# Mutating a minibinder against a bacteriocin immunity protein

The surface this binder covers, on a bacteriocin immunity protein from Lactobacillales, is a helical face flanked by loops from near both ends of the chain. The binder has 72 residues and lies across it with two helices.

Target sequence: MGKLKWFSGGKERKVDASLLIEELLIDLKDDSTKKPLEEVLMHFKEELKLGKSSTPFILSRFNLAVSKVLKDNQISLTDSQTEALKKIRDLSHIRYGF

Starting binder: SAVEELTRQYQQKIAKLFRLIQEVVDQAKEVFPEDSKEFKGHIRRATKNLIAIVRMNTAYELKVLREILANQ

The predicted pose of the binder on its target:
């Protein structure tokens, strides 16, 4: 019953992550000062849609790309944007179960 | 045989997972110094994910193998 569900758990993370990324894209709409971040978000939204890699590893690379773009462009995030990114980071973590 | 095909599929899946973690490691090296807390944190999280996925796939493989052996 639950044995095959661990594969579909990755699908649920993909959907949740995609929705959070879309919320961020809408929030960044008209903010040209954060265009490099918007480009990262669009790239990873497409990568999640294509699903060629395991979702947790896609999100690991997403978190690294976001860290780099924020640092390289000295982008400051609103509290709402920061919270959305933290939720996506939490989705990248698989708890080791017993 | 069914055992040989299962083994081949398992090996391919595991090899893909190790390629995926290597990609994360390579990207992390481009962003952070290897001795930084940031680098170590990203690698630790990716490694925990790898371990969890490998464990789940290995448990599944062993379950299927036991079922094949029980049925001949």
């Amino acid at each position: 019953m639950g044995k095959l569900k661990w594969f579909s758990g990755g699908k649920e993370r993909k959907v949740d992550a995609s929705l959070l990324i879309e919320e961020l894209l809408i929030d960044l709409k008209d903010d040209s000062t954060k265009k490099p971040l918007e480009e990262v978000l669009m790239h990873f939204k497409e990568e999640l849609k294509l699903g060629k890699s395991s979702t947790p590893f896609i999100l690991s690379r997403f978190n690294l790309a976001v860290s780099k773009v924020l640092k390289d462009n000295q982008i400051s995030l609103t509290d709402s944007q920061t919270e959305a990114l933290k939720k996506i980071r939490d989705l990248s973590h698989i708890r080791y179960g017993f | 045989s069914a055992v040989e095909e299962l083994t081949r599929q398992y090996q391919q899946k595991i090899a893909k997972l190790f390629r995926l973690i290597q990609e994360v490691v390579d990207q992390a090296k481009e962003v952070f110094p290897e001795d930084s807390k940031e680098f170590k944190g990203h690698i630790r999280r990716a490694t925990k994910n790898l371990i969890a996925i490998v464990r789940m796939n290995t448990a599944y493989e062993l379950k299927v193998l036991r079922e094949i052996l029980a049925n001949q």

Nothing here is measured; structures and outcomes alike are computational predictions. Each mutant is made from, and compared with, the best binder so far, called the parent.

## Leu20 to Glu

Should Leu20 to Glu be avoided?

Result: No, it greatly boosts predicted binding and is carried forward. On the binder's first helix, leucine touches only target Phe57. Glutamate keeps that contact, meets target Ser53 and hydrogen-bonds to target Ser54's backbone and side chain. This loop seems to suit a hydrogen-bond acceptor.

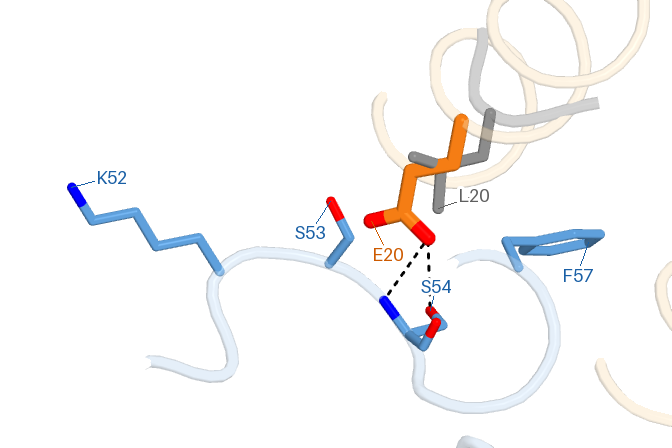
Leu20 (gray) to Glu (orange), with target Ser53, Ser54 and Phe57 in blue. Each close-up shows one of several predicted models, with close polar atoms joined by dashes; some don't hold up in repeat predictions, and the text doesn't count them.

## Arg45 to Ile

Does Arg45 to Ile reduce affinity?

Result: Yes, predicted affinity falls sharply. Arginine, on the second helix, has no steady target contact. Isoleucine meets target Pro56, Phe57, Ser60 and Ile94, but in a different pose, so a new greasy spot may encourage a poorer arrangement.

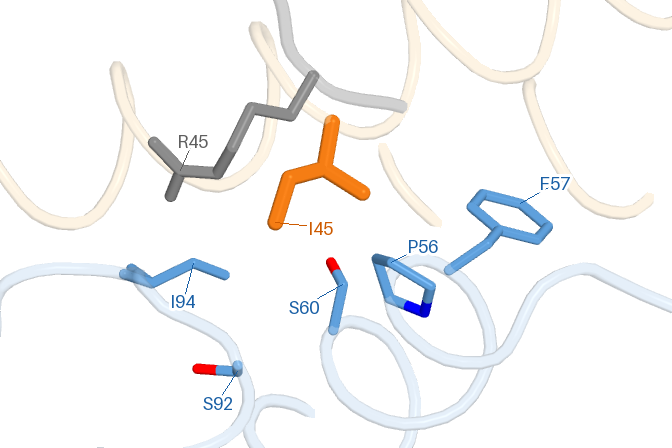
Arg45 to Ile near target Pro56, Phe57 and Ile94, with the parent overlaid on the new pose.

## Ile14 to Phe

With budget only for improvements, does Ile14 to Phe qualify?

Result: It qualifies; computed binding goes up, and this becomes the parent. Both first-helix side chains rest against target Trp6, but an aromatic ring probably fits it better. Binder Tyr10 also gains a hydrogen bond to target Lys5's backbone.

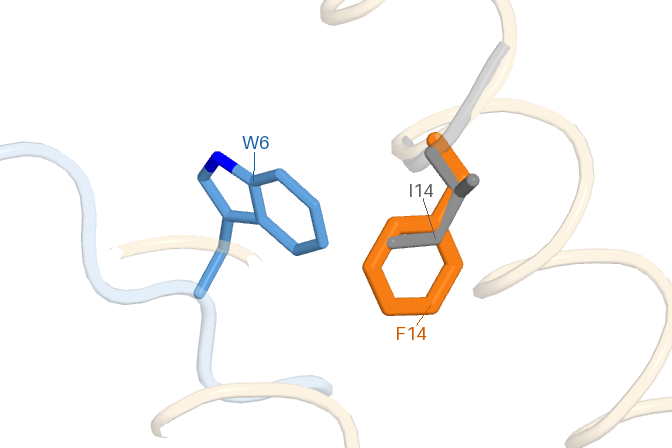
Ile14 to Phe beside target Trp6.

## Lys13 to Arg, Glu20 to Met, Exchanges of Glu23 to Leu and Leu50 to Met

Should this combination be avoided?

Result: Yes, predicted binding drops steeply, and no reliable pose emerges. In the parent, Lys13 touches target Leu4 and Trp6, Glu23 grazes target Arg61, and Leu50 meets target Phe57. Methionine cannot reproduce Glu20's hydrogen bonds, a plausible cause, though no mutation is isolated.

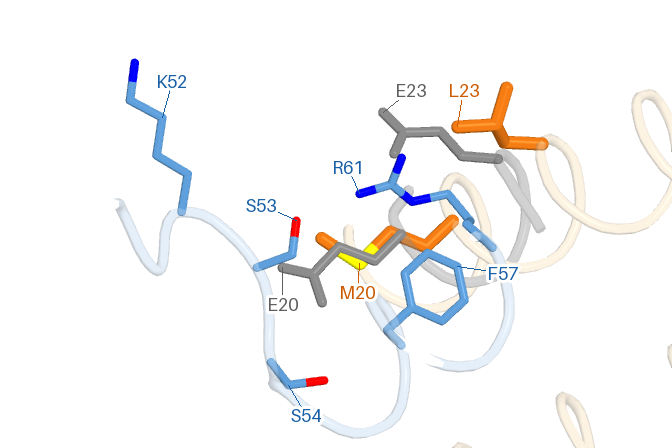
Glu20 to Met and Glu23 to Leu near target Ser54, Phe57 and Arg61.

## Phe14 to Ile, Gln27 to Met, Ala52 to Ser and Ile53 to Leu

Do these mutations reduce affinity?

Result: No, modelled affinity is about the same, and the parent stays. Position 14 lets go of target Trp6, while Met27 trades a hydrogen bond to target Arg61's backbone for contact with target Ala65. Positions 52 and 53 keep their partners, including target Ile94. Gains and losses may cancel.

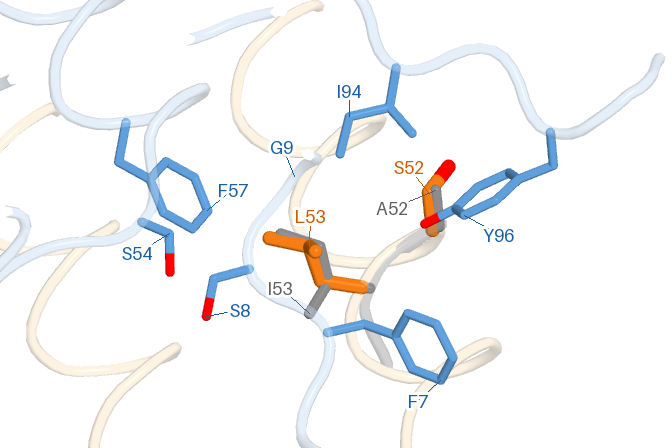
Ile53 to Leu and Ala52 to Ser near target Ser8, Phe57 and Ile94.

## Lys16 to Gln and Leu17 to Ile

If only improvements count, does this pair qualify?

Result: It doesn't; predicted binding is flat. Gln16 loses lysine's hydrogen bond to target Lys52's backbone, and Ile17 keeps target Trp6 but loses target Phe57. These two first-helix contacts appear dispensable here.

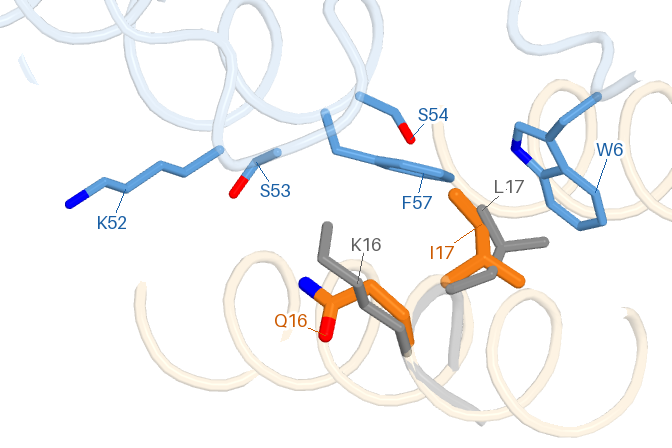
Leu17 to Ile and Lys16 to Gln near target Trp6, Lys52 and Phe57.

## Phe32 to Leu and His42 to Val

Should this pair be avoided?

Result: Yes, computed binding is far weaker, and the binder cannot be placed with confidence. In the parent, loop residue Phe32 covers target Leu64 and Ser67, and second-helix His42 covers target Asn63 and Leu64. Smaller side chains may leave this patch underfilled.

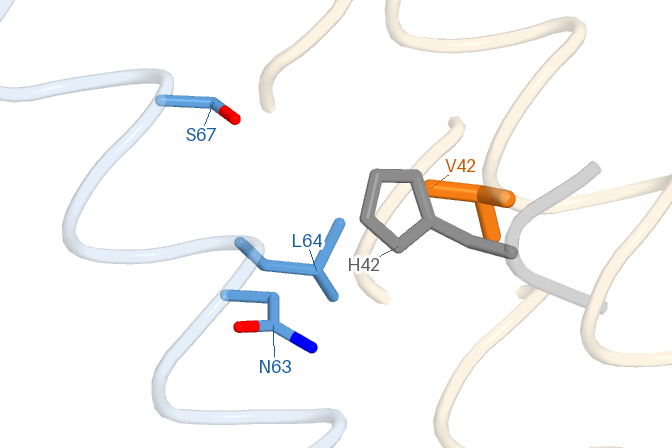
His42 to Val near target Asn63, Leu64 and Ser67.

## Tyr10 to Leu, Val31 to Glu, Asn49 to Tyr and Asn57 to Leu

Does this set lower affinity?

Result: Yes, predicted affinity plunges, leaving the pose uncertain. The parent's Tyr10, Asn49 and Asn57 all hydrogen-bond to the target backbone, while Val31 rests on target Leu64 and Lys68. Disrupting those bonds or putting charge beside a leucine could each hurt.

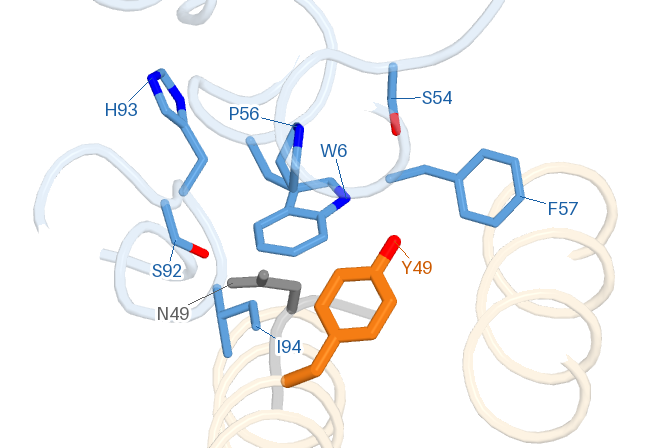
Asn49 to Tyr near target Pro56, Ser92 and Ile94.

## Ile53 to Leu

Does Ile53 to Leu earn a place on a budget reserved for gains?

Result: It doesn't; expected binding goes down. From the second helix, isoleucine touches target Ser8, Phe57 and Ile94. Here leucine holds none steadily, and the pose shifts. Its different branching may fit poorly in this parent.

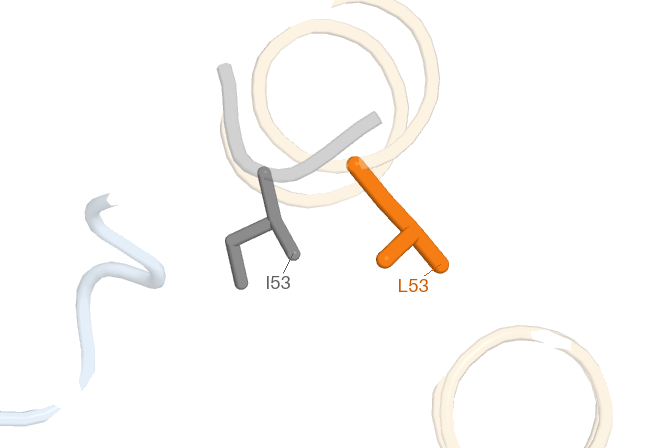
Ile53 to Leu, with the parent overlaid on the new pose.

## Val24 to Glu

Should Val24 to Glu be avoided?

Result: Yes, predicted binding drops heavily. This first-helix valine sits against target Phe57 and Ser60. Glutamate keeps both and hydrogen-bonds to the serine, but the pose shifts. Burying a charge probably costs more than that bond repays.

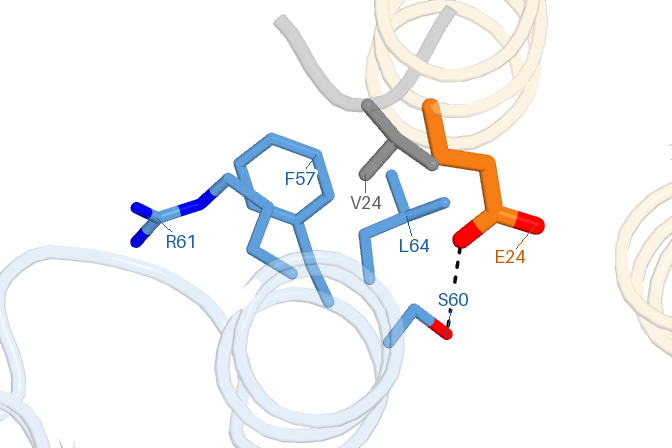
Val24 to Glu near target Phe57 and Ser60.

## Val24 to Ile

Does Val24 to Ile reduce affinity?

Result: Yes, it lowers computed affinity. Isoleucine keeps valine's partners, but binder Glu20 loses its hydrogen bonds to target Ser54 and gains one to target Ser53. The extra bulk may disturb that neighboring network.

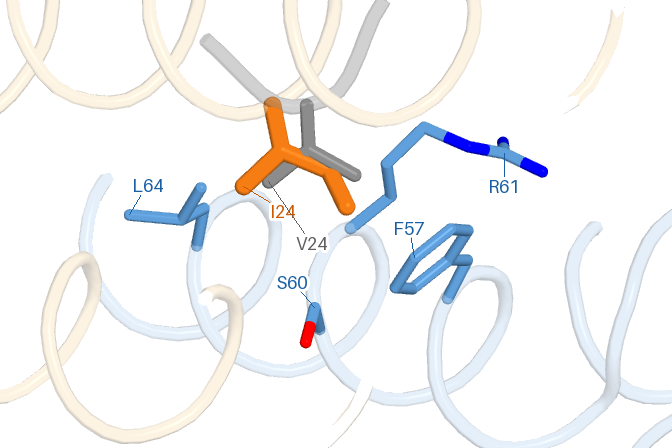
Val24 to Ile near target Phe57, Ser60 and Leu64.

## Gln27 to Met and Ile53 to Leu

With funds only for improvements, does this pair qualify?

Result: It qualifies; predicted binding rises, making this the parent. Met27 gives up the hydrogen bond to target Arg61 but lies along target Arg61, Leu64 and Ala65. Leu53 keeps target Phe57 and Ile94, exchanging target Ser8 for Phe7. Since Leu53 alone does worse, Met27 appears to help in this setting, perhaps through broader nonpolar contact.

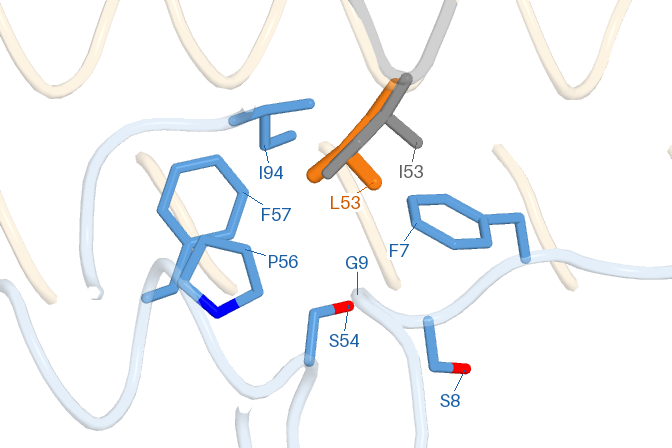
Ile53 to Leu near target Phe7, Phe57 and Ile94.

## Arg45 to Ile on the current parent

Should Arg45 to Ile be avoided here?

Result: Yes, modelled binding falls a long way, with no trustworthy pose. Arginine again has no steady target partner, so its contacts don't explain the loss.

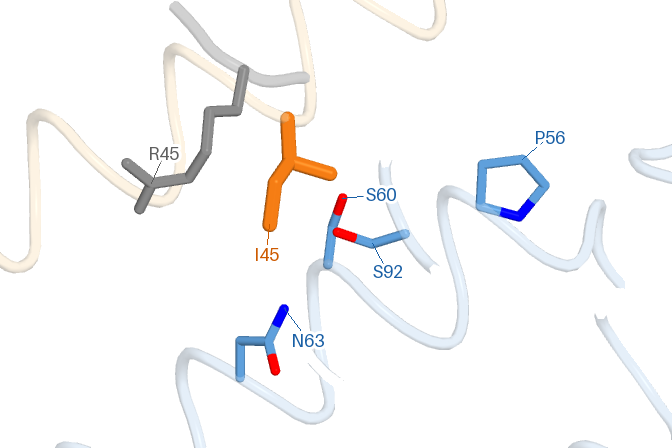
Arg45 to Ile, overlaid on the parent's pose, near target Pro56, Ser60 and Asn63.

## Ile21 to Tyr, Met27 to Gln, Lys48 to Asp and Lys63 to Thr

Does this combination reduce affinity?

Result: No, it raises predicted affinity and becomes the parent. Second-helix Asp48 touches and hydrogen-bonds to target His93, where lysine has no steady contact. Gln27 regains its bond to target Arg61's backbone, Tyr21 keeps target Phe57, and position 63 still has no steady partner. The new hydrogen bonds may help, but no single mutation can take the credit.

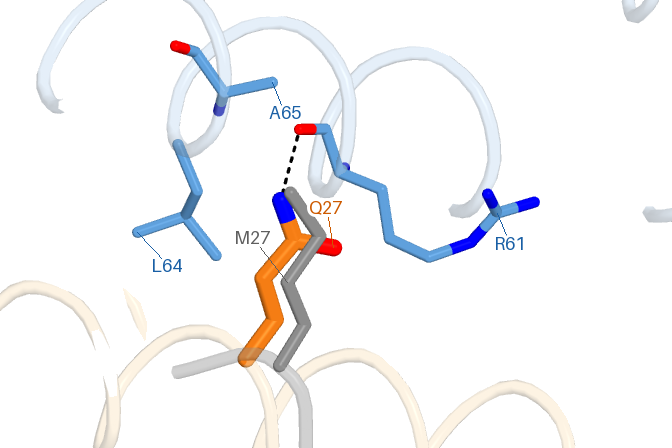
Met27 to Gln near target Arg61, Leu64 and Ala65.

## Tyr10 to Ala and Ala28 to Gly

If only gains are worth paying for, does this pair qualify?

Result: It doesn't; computed binding declines. Ala10 loses tyrosine's contacts with target Leu4, Lys5 and Trp6, and Gly28 only brushes target Leu64, where alanine rests against it. Both remove packing surface, and glycine may also loosen the first helix.

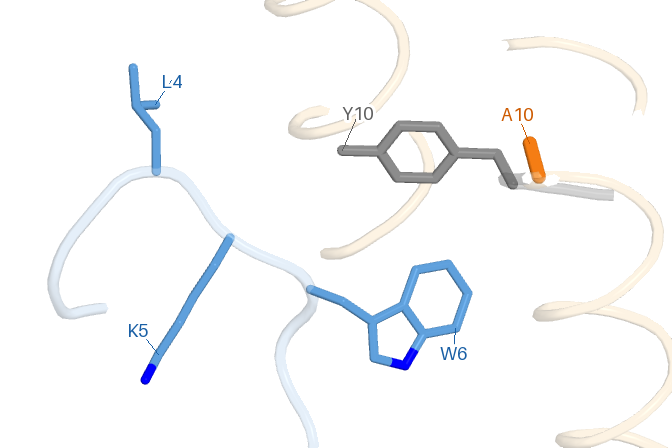
Tyr10 to Ala near target Leu4, Lys5 and Trp6.

## Ala28 to Arg and Ile68 to Leu

Should these mutations be avoided?

Result: Yes, predicted binding is much weaker. Arg28 loses alanine's contact with target Leu64, and binder Gln27 loses its hydrogen bond. Position 68 only skims the start of the target chain either way. Arginine may be too bulky here, though it is not tested alone.

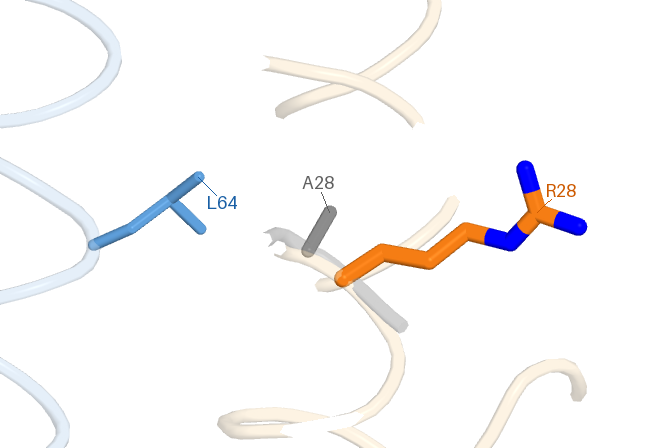
Ala28 to Arg beside target Leu64.

## Gln9 to Glu, Phe14 to Ile, Arg45 to Ile and Thr63 to Lys

Does this set reduce affinity?

Result: Yes, modelled affinity drops sharply. Positions 9 and 14 release target Leu4 and Trp6, respectively, while position 63 remains unengaged. Position 45 leaves target His93 for target Pro56, Phe57 and Ser60 in a different pose. That echoes the first Ile45 mutant, though the other mutations may contribute.

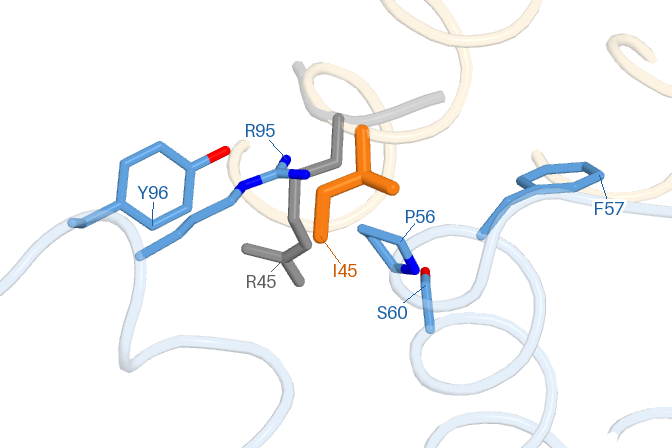
Arg45 to Ile near target Pro56, Phe57 and Ser60, with the parent overlaid on the new pose.

## Glu20 to Arg

On an improvements-only budget, does Glu20 to Arg qualify?

Result: It doesn't; predicted binding falls steeply. Arginine still touches target Ser53 and Phe57, and hydrogen-bonds to the former, but both bonds to target Ser54 vanish. A donor side chain apparently cannot replace glutamate's acceptors.

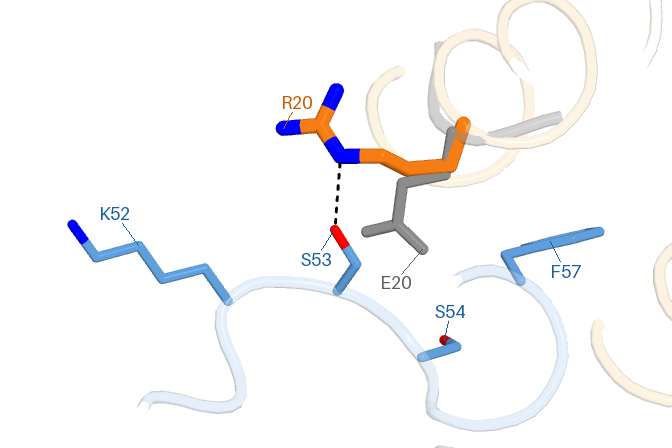
Glu20 to Arg near target Ser53, Ser54 and Phe57.

## Lys13 to Ala and Glu67 to Leu

Should this pair be avoided?

Result: Yes, expected binding drops. Ala13 keeps target Trp6 but loses target Leu4, and binder Tyr10 and Phe14 lose contacts too. Position 67 has no steady target contact either way. Lysine's long hydrocarbon stem may support this cluster, though its effect is not isolated.

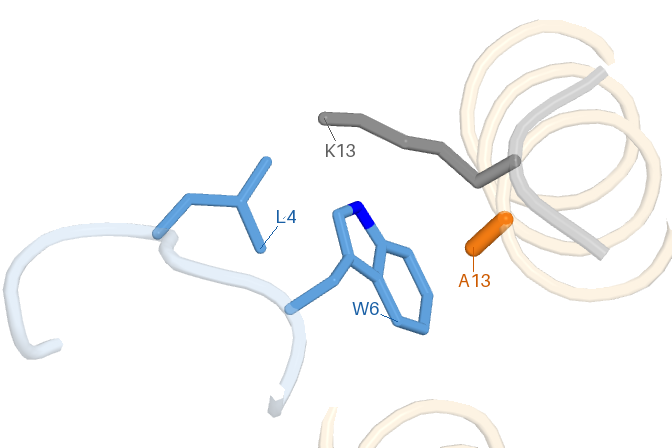
Lys13 to Ala near target Leu4 and Trp6.

## What this target wants

The best design carries Ile14 to Phe, Leu20 to Glu, Ile21 to Tyr, Lys48 to Asp, Ile53 to Leu and Lys63 to Thr. Its predicted binding is far better than the starting binder's, with a confidently modelled interface.

Final binder: SAVEELTRQYQQKFAKLFREYQEVVDQAKEVFPEDSKEFKGHIRRATDNLIALVRMNTAYELTVLREILANQ

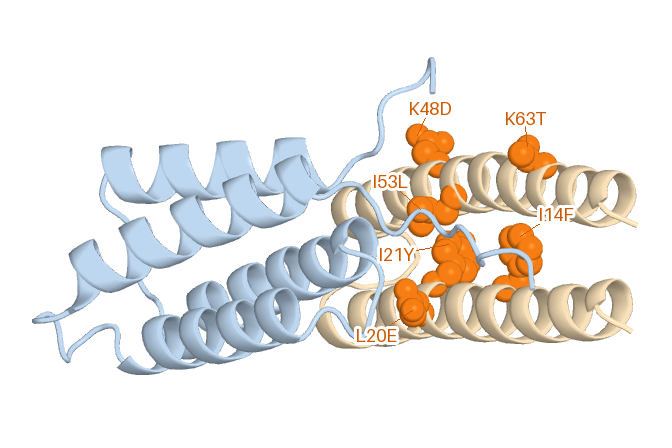
The final complex, with the target pale blue, the binder pale orange and side chains that differ from the start as orange spheres.

The predictions most clearly favor glutamate at binder position 20, hydrogen-bonded to target Ser54, and compact, nonpolar Val24 against target Phe57. Around target Leu4 and Trp6, they favor aromatic Phe14 and, on evidence from combined mutations, Tyr10 and long-stemmed Lys13.

Combined mutations also suggest keeping small Ala28 and ring-bearing Phe32 and His42 around target Leu64, Asn49 and Asn57 for bonds to the target backbone, and Asp48 by target His93. Hydrophobic position 53 spans target Phe57 and Ile94, but whether leucine suits it depends on the accompanying mutations.

The predictions disfavor leucine or arginine at binder position 20, glutamate or extra bulk at 24, and isoleucine at 45, even when it makes more contacts than the arginine it replaces.